# Tuning a Minibinder Against a Ketosteroid Isomerase Homolog

Our target was a ketosteroid isomerase homolog from Pseudomonadota.

Target sequence: MSDTDDVTAASERFYAALSRMAQGSADSMSEAWEHTAGVTALHPVGGREEGWDAVAGSFAAVAGMCSEGRIEMLGREVRTEGDLAYETGTESGRLTMAGRELRVDHRVTNIYHRSAEGWRMVHHHTDISPALLQIVEEARRPAGG

Starting binder: NKKVSSYVIRFLTIIIEIMAPKHSPKEKKEIIKKIKEFIKTDKGTPAETAAKAGKLARDFVLN

Co-folded model of the target and the binder:
Amino acid sequence: MSDTDDVTAASERFYAALSRMAQGSADSMSEAWEHTAGVTALHPVGGREEGWDAVAGSFAAVAGMCSEGRIEMLGREVRTEGDLAYETGTESGRLTMAGRELRVDHRVTNIYHRSAEGWRMVHHHTDISPALLQIVEEARRPAGG
Amino acid sequence: NKKVSSYVIRFLTIIIEIMAPKHSPKEKKEIIKKIKEFIKTDKGTPAETAAKAGKLARDFVLN
Repeated sequence: MSDTDDVTAASERFYAALSRMAQGSADSMSEAWEHTAGVTALHPVGGREEGWDAVAGSFAAVAGMCSEGRIEMLGREVRTEGDLAYETGTESGRLTMAGRELRVDHRVTNIYHRSAEGWRMVHHHTDISPALLQIVEEARRPAGG
Repeated sequence: NKKVSSYVIRFLTIIIEIMAPKHSPKEKKEIIKKIKEFIKTDKGTPAETAAKAGKLARDFVLN
């Protein structure tokens, strides 16, 4: 298998884990991510988490709010350089969070690192969610209109 | 649970503010305070604590 095939398999593990998160459990993230102090996630709601404990907790909190959904990578492009790889594309799908269906449509950059245990995610960075921005815009109304 | 990132409460606060419009600001502050206390005292793993905190926020939004 080429390095690109191995990185694509790691990406598929992450997106399976992300879909399981949308279905209520983030437990599969443990298999998708490297468990180190240097991993980072920038989530669609904003913010930046650093370190595996923080990253794992953020996915777990989201999973606690979710009941169904599926999220996939579209337009995957993968580049590898030694023990690092990055992928770009669009995260696309839907999830139901606290009873409200949200569409997922974010540009994404993911970074993977190869260790003795194989390729695992070390960085996940998305756009800010358009769906959440729209909810915020609808909730905010200027006084005197 | 000291290992739960402050991001968790910030994320859940944002979601409560924007997805629970039928609850008053006072009710939102009370549930956020309750969730903070739960995170502080829960004895599960950090991920287990975070998941339960998410469920508390979800239940509040749905009711």

Every structure and every effect on binding here was predicted by computer, not measured.

## 1. Positions 18, 50 and 54

We began with three swaps in the binder: Ile18 to Ala, Ala50 to Gly and Gly54 to Ala. In helix 1, Ile18 lay against target Ile135 and Val136. In helix 3, Ala50 met target Gly57 and Ala61, while Gly54 only grazed target Ala61, Gly64 and Met65.

Predicted binding improved, and this variant became our incumbent, the design to build on and beat. Ala18 kept Ile135, Gly50 made only light contact, and Ala54 settled against the residues its predecessor had grazed. That added methyl group may have filled a gap, but we couldn't credit any one swap.

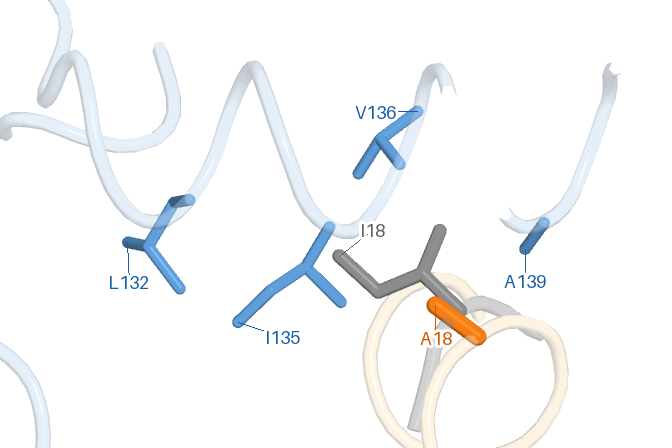
Ile18 to Ala beside target Leu132, Ile135, Val136 and Ala139, with the old side chain gray, the new one orange and target residues blue. These views use one predicted model apiece and draw its polar contacts as dashes; the text follows the consensus of the predictions, so the two can differ.

## 2. Position 12

Next came Leu12 to Lys, where the helix 1 leucine rested on target Met65.

The modelled interaction got much weaker, and the binder could no longer be placed reliably. Pressing a charge against a nonpolar side chain was probably costly.

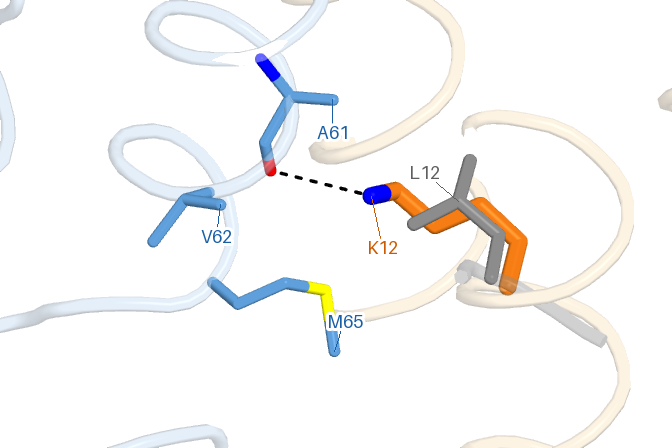
Leu12 to Lys, with target Ala61, Val62 and Met65.

## 3. Position 18

What about Ala18 to Arg? The alanine touched target Ile135.

This ranked far worse. Arginine reached target Val136 instead, and its long, charged side chain likely suited that hydrophobic patch poorly.

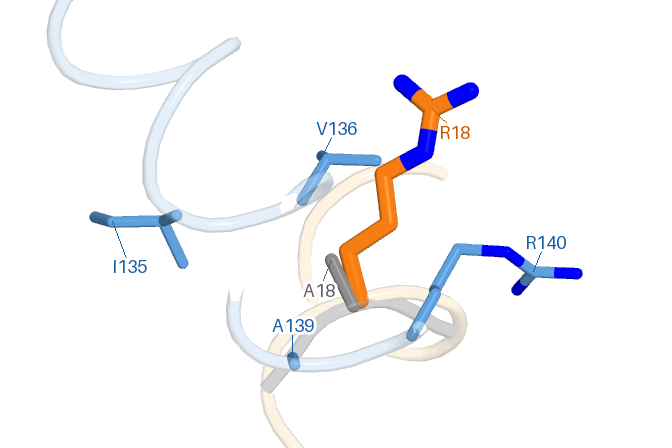
Ala18 to Arg near target Ile135, Val136, Ala139 and Arg140.

## 4. Position 12

Back at the leucine on target Met65, we tried Leu12 to Tyr.

The swap was expected to reduce affinity sharply. Tyrosine kept Met65 and added target Ala61, and binder Arg58 gained a hydrogen bond to the backbone of target Gly64, though binder Ser5 lost target Ala54. Taken with the lysine, this suggested a site wanting a moderately sized, nonpolar side chain.

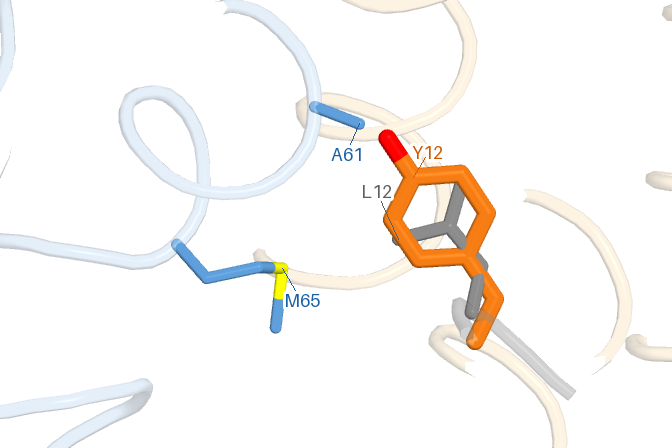
Leu12 to Tyr beside target Ala61 and Met65.

## 5. Positions 18, 46 and 61

This variant combined Ala18 to Val, Pro46 to Asn and Val61 to Lys. The old residues met target Ile135, Asp53 and Ala98, respectively, the latter two from helix 3.

Predicted binding fell steeply, with no trustworthy pose. Lysine at a nonpolar contact was one suspect, but either companion could have contributed.

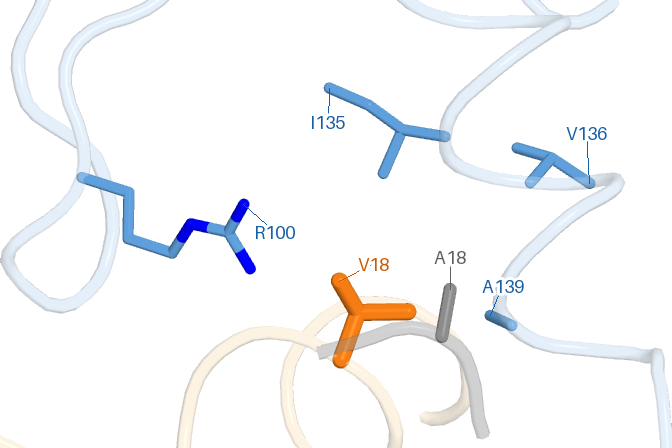
Ala18 to Val, with target Arg100, Ile135, Val136 and Ala139.

## 6. Positions 11, 46 and 55

Here we had Phe11 to Tyr, Pro46 to Gln and Lys55 to Gln. Phe11 sat in helix 1 amid target Val45, Ala61, Val62, Met65 and Met97. Pro46 touched target Asp53, and Lys55 brushed target Gly64.

The variant ranked about level, so the incumbent stayed. Tyr11 and Gln46 kept their predecessors' partners, while Gln55 found no lasting one. Preserving the aromatic ring probably preserved the packing.

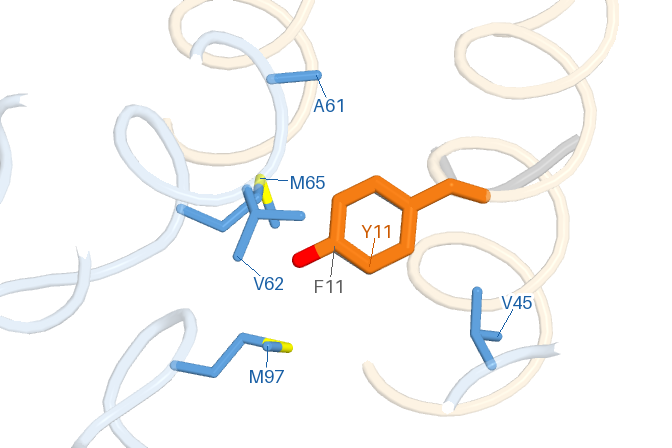
Phe11 to Tyr among target Val45, Ala61, Val62, Met65 and Met97.

## 7. Positions 11, 15 and 57

Then came Phe11 to His, Ile15 to Leu and Ala57 to Tyr. Phe11 filled that same hydrophobic cluster, Ile15 leaned on target Met65 one helical turn along, and Ala57 skimmed Met65 from helix 3.

The modelled interaction weakened drastically, leaving the binder's position uncertain. A smaller, more polar ring might have served the cluster badly, or tyrosine might have crowded Met65.

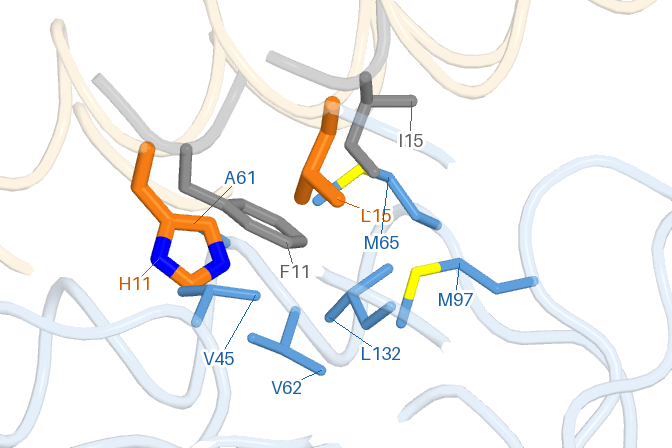
Phe11 to His and Ile15 to Leu near target Val45, Val62, Met65 and Met97.

## 8. Positions 11, 18 and 54

We next took Phe11 to Leu, Ala18 to Leu and Ala54 to Thr. Phe11 occupied the cluster, Ala18 met target Ile135, and binder Ala54 fitted against target Ala61, Gly64 and Met65.

It ranked far below the incumbent, without a dependable pose. Losing the ring or enlarging either alanine could have spoiled the fit.

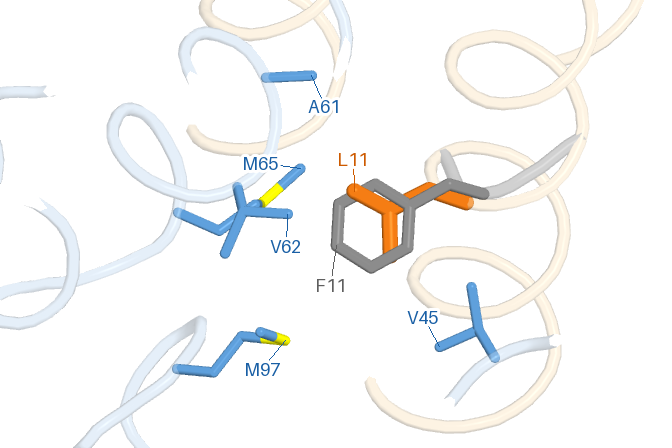
Phe11 to Leu, with target Val45, Ala61, Val62, Met65 and Met97.

## 9. Position 7

Tyr7 to Phe removed just a hydroxyl. This helix 1 tyrosine lay against target His43, Val45, Glu49 and Ser58.

The swap was expected to enhance affinity, and we carried it forward in a new incumbent. Phenylalanine held those partners and added target Val62. Perhaps the ring seated more snugly without a polar group to accommodate.

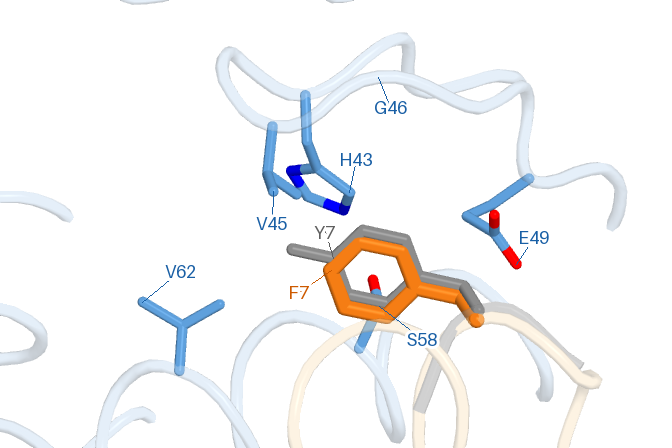
Tyr7 to Phe among target His43, Val45, Glu49, Ser58 and Val62.

## 10. Positions 17, 29 and 58

Now consider Glu17 to Leu, Lys29 to Glu and Arg58 to Lys. Glu17 grazed target Ala139, Lys29 in helix 2 had no consistent partner, and Arg58 lay on target Met65.

Predicted binding was reduced. The new residues behaved much like the old, although binder Lys3 lost target Asp53. The contacts offered no clear explanation.

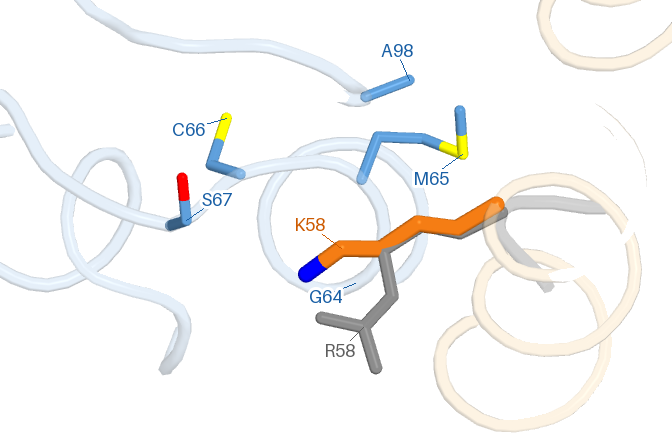
Arg58 to Lys near target Gly64, Met65 and Ala98.

## 11. Positions 15, 17 and 19

Helix 1 received Ile15 to Phe, Glu17 to Leu and Met19 to Leu. Ile15 now touched target Met65 and Met97, Glu17 brushed target Ala139, and Met19 reached target Ala98, Arg100 and Ile135.

Predicted binding was essentially unchanged, and we kept the incumbent. Phe15 added Ile135 and Leu17 engaged Ala139 more fully, but Leu19 retained only Arg100 and binder Phe11 lost target Ala61. Gains and losses may have cancelled.

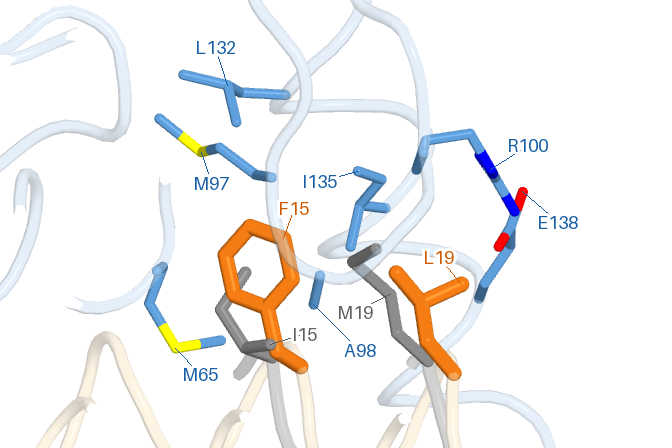
Ile15 to Phe and Met19 to Leu, with target Met65, Met97, Ala98, Arg100 and Ile135.

## 12. Position 46

Pro46 to Met replaced the proline that met target Asp53 early in helix 3.

The modelled interaction got weaker. Methionine kept Asp53 and added target Ala54, while binder Lys3 lost Asp53. Since glutamine had been tolerated here alongside other swaps, proline seemed dispensable, and the long nonpolar chain may instead have disturbed the neighborhood of the aspartate.

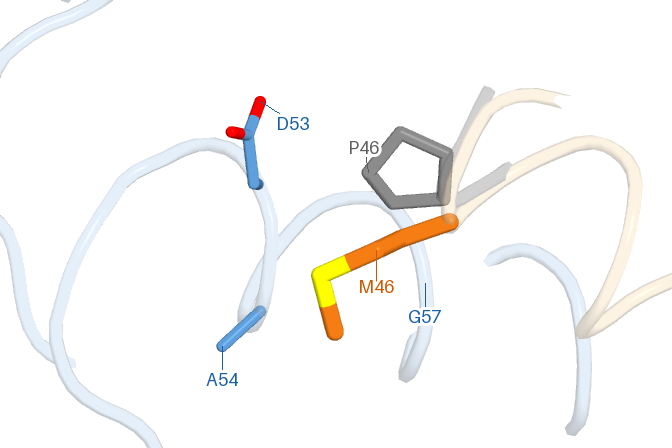
Pro46 to Met beside target Asp53, Ala54 and Gly57.

## 13. Positions 47, 50 and 58

Along helix 3, we tried Ala47 to Trp, Gly50 to Ile and Arg58 to Tyr. Ala47 touched target Ala56, Gly50 skimmed target Gly57, Ala60 and Ala61, and Arg58 rested on target Met65.

The result ranked much worse. Each newcomer made more contact, yet binder Lys3 and Pro46 lost target Asp53, and binder Ala54 lost target Ala61. The added bulk plausibly pushed the two helices out of their close fit.

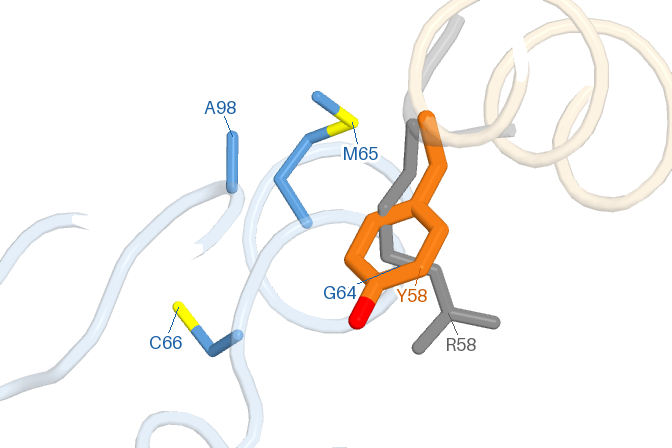
Arg58 to Tyr near target Gly64, Met65 and Ala98.

## 14. Position 61

Val61 to Ile lengthened the binder side chain touching target Ala98.

The ranking hardly moved, and valine stayed. Isoleucine made the same contact, so this loop apparently accepted either branched, nonpolar residue.

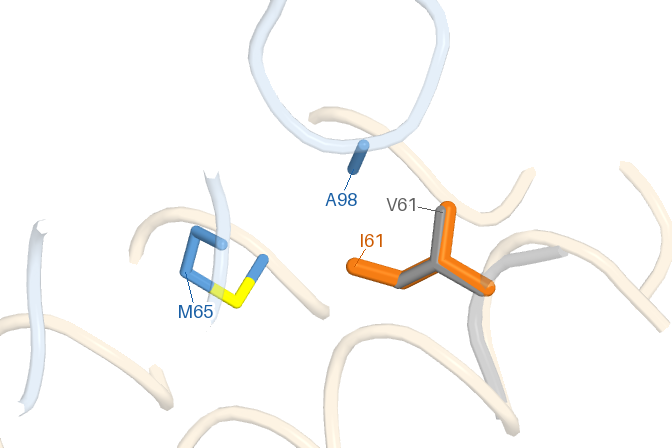
Val61 to Ile, with target Met65 and Ala98.

## 15. Positions 17, 50 and 61

This variant brought Glu17 to Ile, Gly50 to His and Val61 to Tyr. Glu17 lightly touched target Ala139, Gly50 lay close over target Gly57, Ala60 and Ala61, and Val61 met target Ala98.

Together they were expected to reduce affinity greatly, and no convincing pose emerged. Either new ring might have been too large, though we couldn't separate the effects.

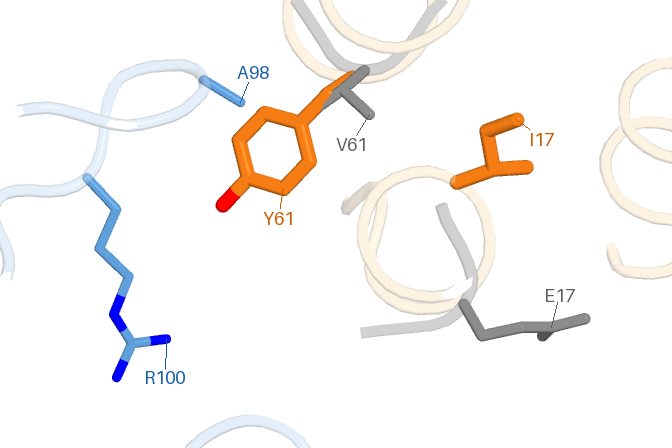
Val61 to Tyr and Glu17 to Ile, laid onto the incumbent's pose, with target Ala98 and Arg100.

## 16. Position 18

Ala18 to Gly took away the methyl group resting on target Ile135.

Predicted binding held about steady, so we retained alanine. Glycine only brushed target Arg100, Ile135 and Ala139, while binder Ile14 picked up target Val136. The methyl apparently contributed little, or its neighbor compensated.

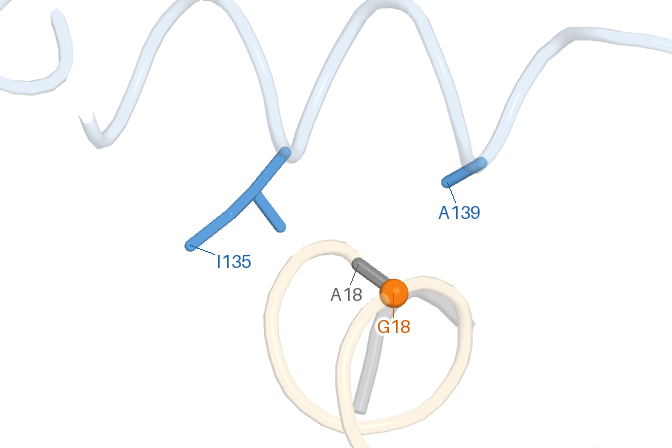
Ala18 to Gly beside target Ile135 and Ala139.

## 17. Positions 3, 10 and 50

Next were Lys3 to Thr, Arg10 to Lys and Gly50 to Phe. Lys3, in the opening loop, touched target Asp53. Arg10 hydrogen-bonded to the backbone of target Gly46, and Gly50 grazed the target helix around Gly57.

This ranked worse. Neither Thr3 nor Lys10 held a partner, Phe50 lay on target Gly57 and Ala61, and binder Phe7 lost target Val62. The missing polar contacts and the extra bulk were both plausible causes.

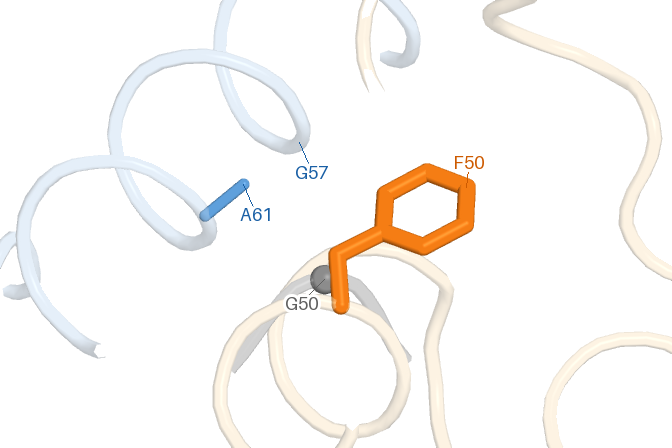
Gly50 to Phe against target Gly57 and Ala61.

## 18. Positions 8, 10 and 11

In helix 1, we made Val8 to Ile, Arg10 to Glu and Phe11 to Leu. Val8 touched target Ala61, Arg10 bonded to the backbone of target Gly46, and Phe11 filled the hydrophobic cluster.

The modelled interaction became far weaker. Ile8 moved to target Ser58, Glu10 formed a salt bridge with target Arg140, and Leu11 kept only target Val45. Binder Phe7 also lost target His43. The helix had probably shifted, and the new ion pair didn't make up for the lost packing.

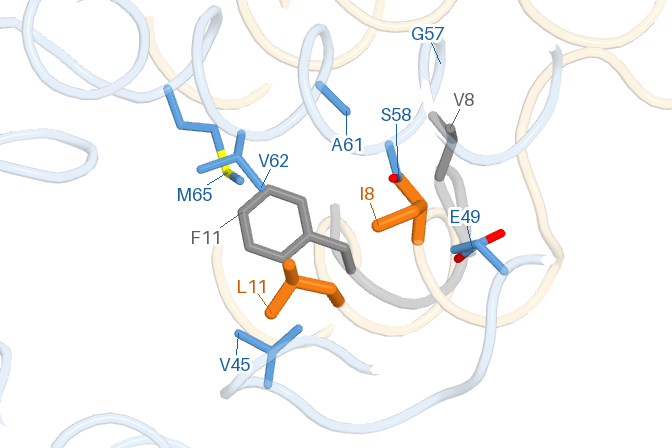
Phe11 to Leu and Val8 to Ile near target Val45, Ser58, Ala61, Val62 and Met65.

## 19. Positions 8, 12 and 51

Here the swaps were Val8 to Ala, Leu12 to Met and Ala51 to Leu. Val8 met target Ala61, Leu12 met target Met65, and Ala51 skimmed target Ala60 and Ala61.

Predicted binding declined. Ala8 had no stable contact, Met12 merely grazed Ala61, and Leu51 reached target Ala63. Looser packing along helix 1 was a likely contributor.

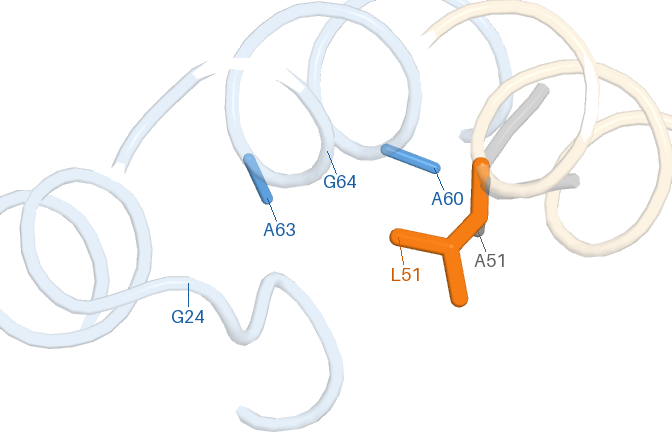
Ala51 to Leu, with target Ala60, Ala63 and Gly64.

## What the target wanted

The best design was variant 9, carrying Tyr7 to Phe, Ile18 to Ala, Ala50 to Gly and Gly54 to Ala. It ranked far better than the start, with a confidently predicted interface.

Final binder: NKKVSSFVIRFLTIIIEAMAPKHSPKEKKEIIKKIKEFIKTDKGTPAETGAKAAKLARDFVLN

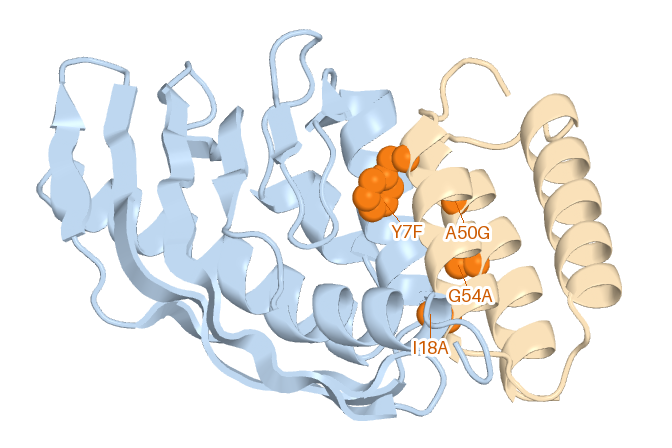
The final complex, with the target pale blue, the binder pale orange and side chains differing from the start as orange spheres.

The predictions favored a hydrophobic face on binder helix 1: phenylalanine at 7 by target His43 and Val62, phenylalanine or tyrosine at 11 between target Val45 and Met97, and leucine at 12 on target Met65. Binder Val8, Ile15 and Met19 extended that face, and alanine or glycine sufficed at 18.

On helix 3, they favored small residues at 47, 50, 51 and 54, facing the target's alanine- and glycine-rich helix, though that evidence came from combined swaps. Valine or isoleucine suited binder position 61, against target Ala98. At the rim, the best design kept Lys3 by target Asp53, along with hydrogen bonds from Ser5 to target Glu49 and from Arg10 to target Gly46.

The predictions argued against lysine or tyrosine at 12, arginine at 18 and methionine at 46, and less directly against leucine or histidine at 11 and bulk at 50. They favored a close fit over simply touching more of the target.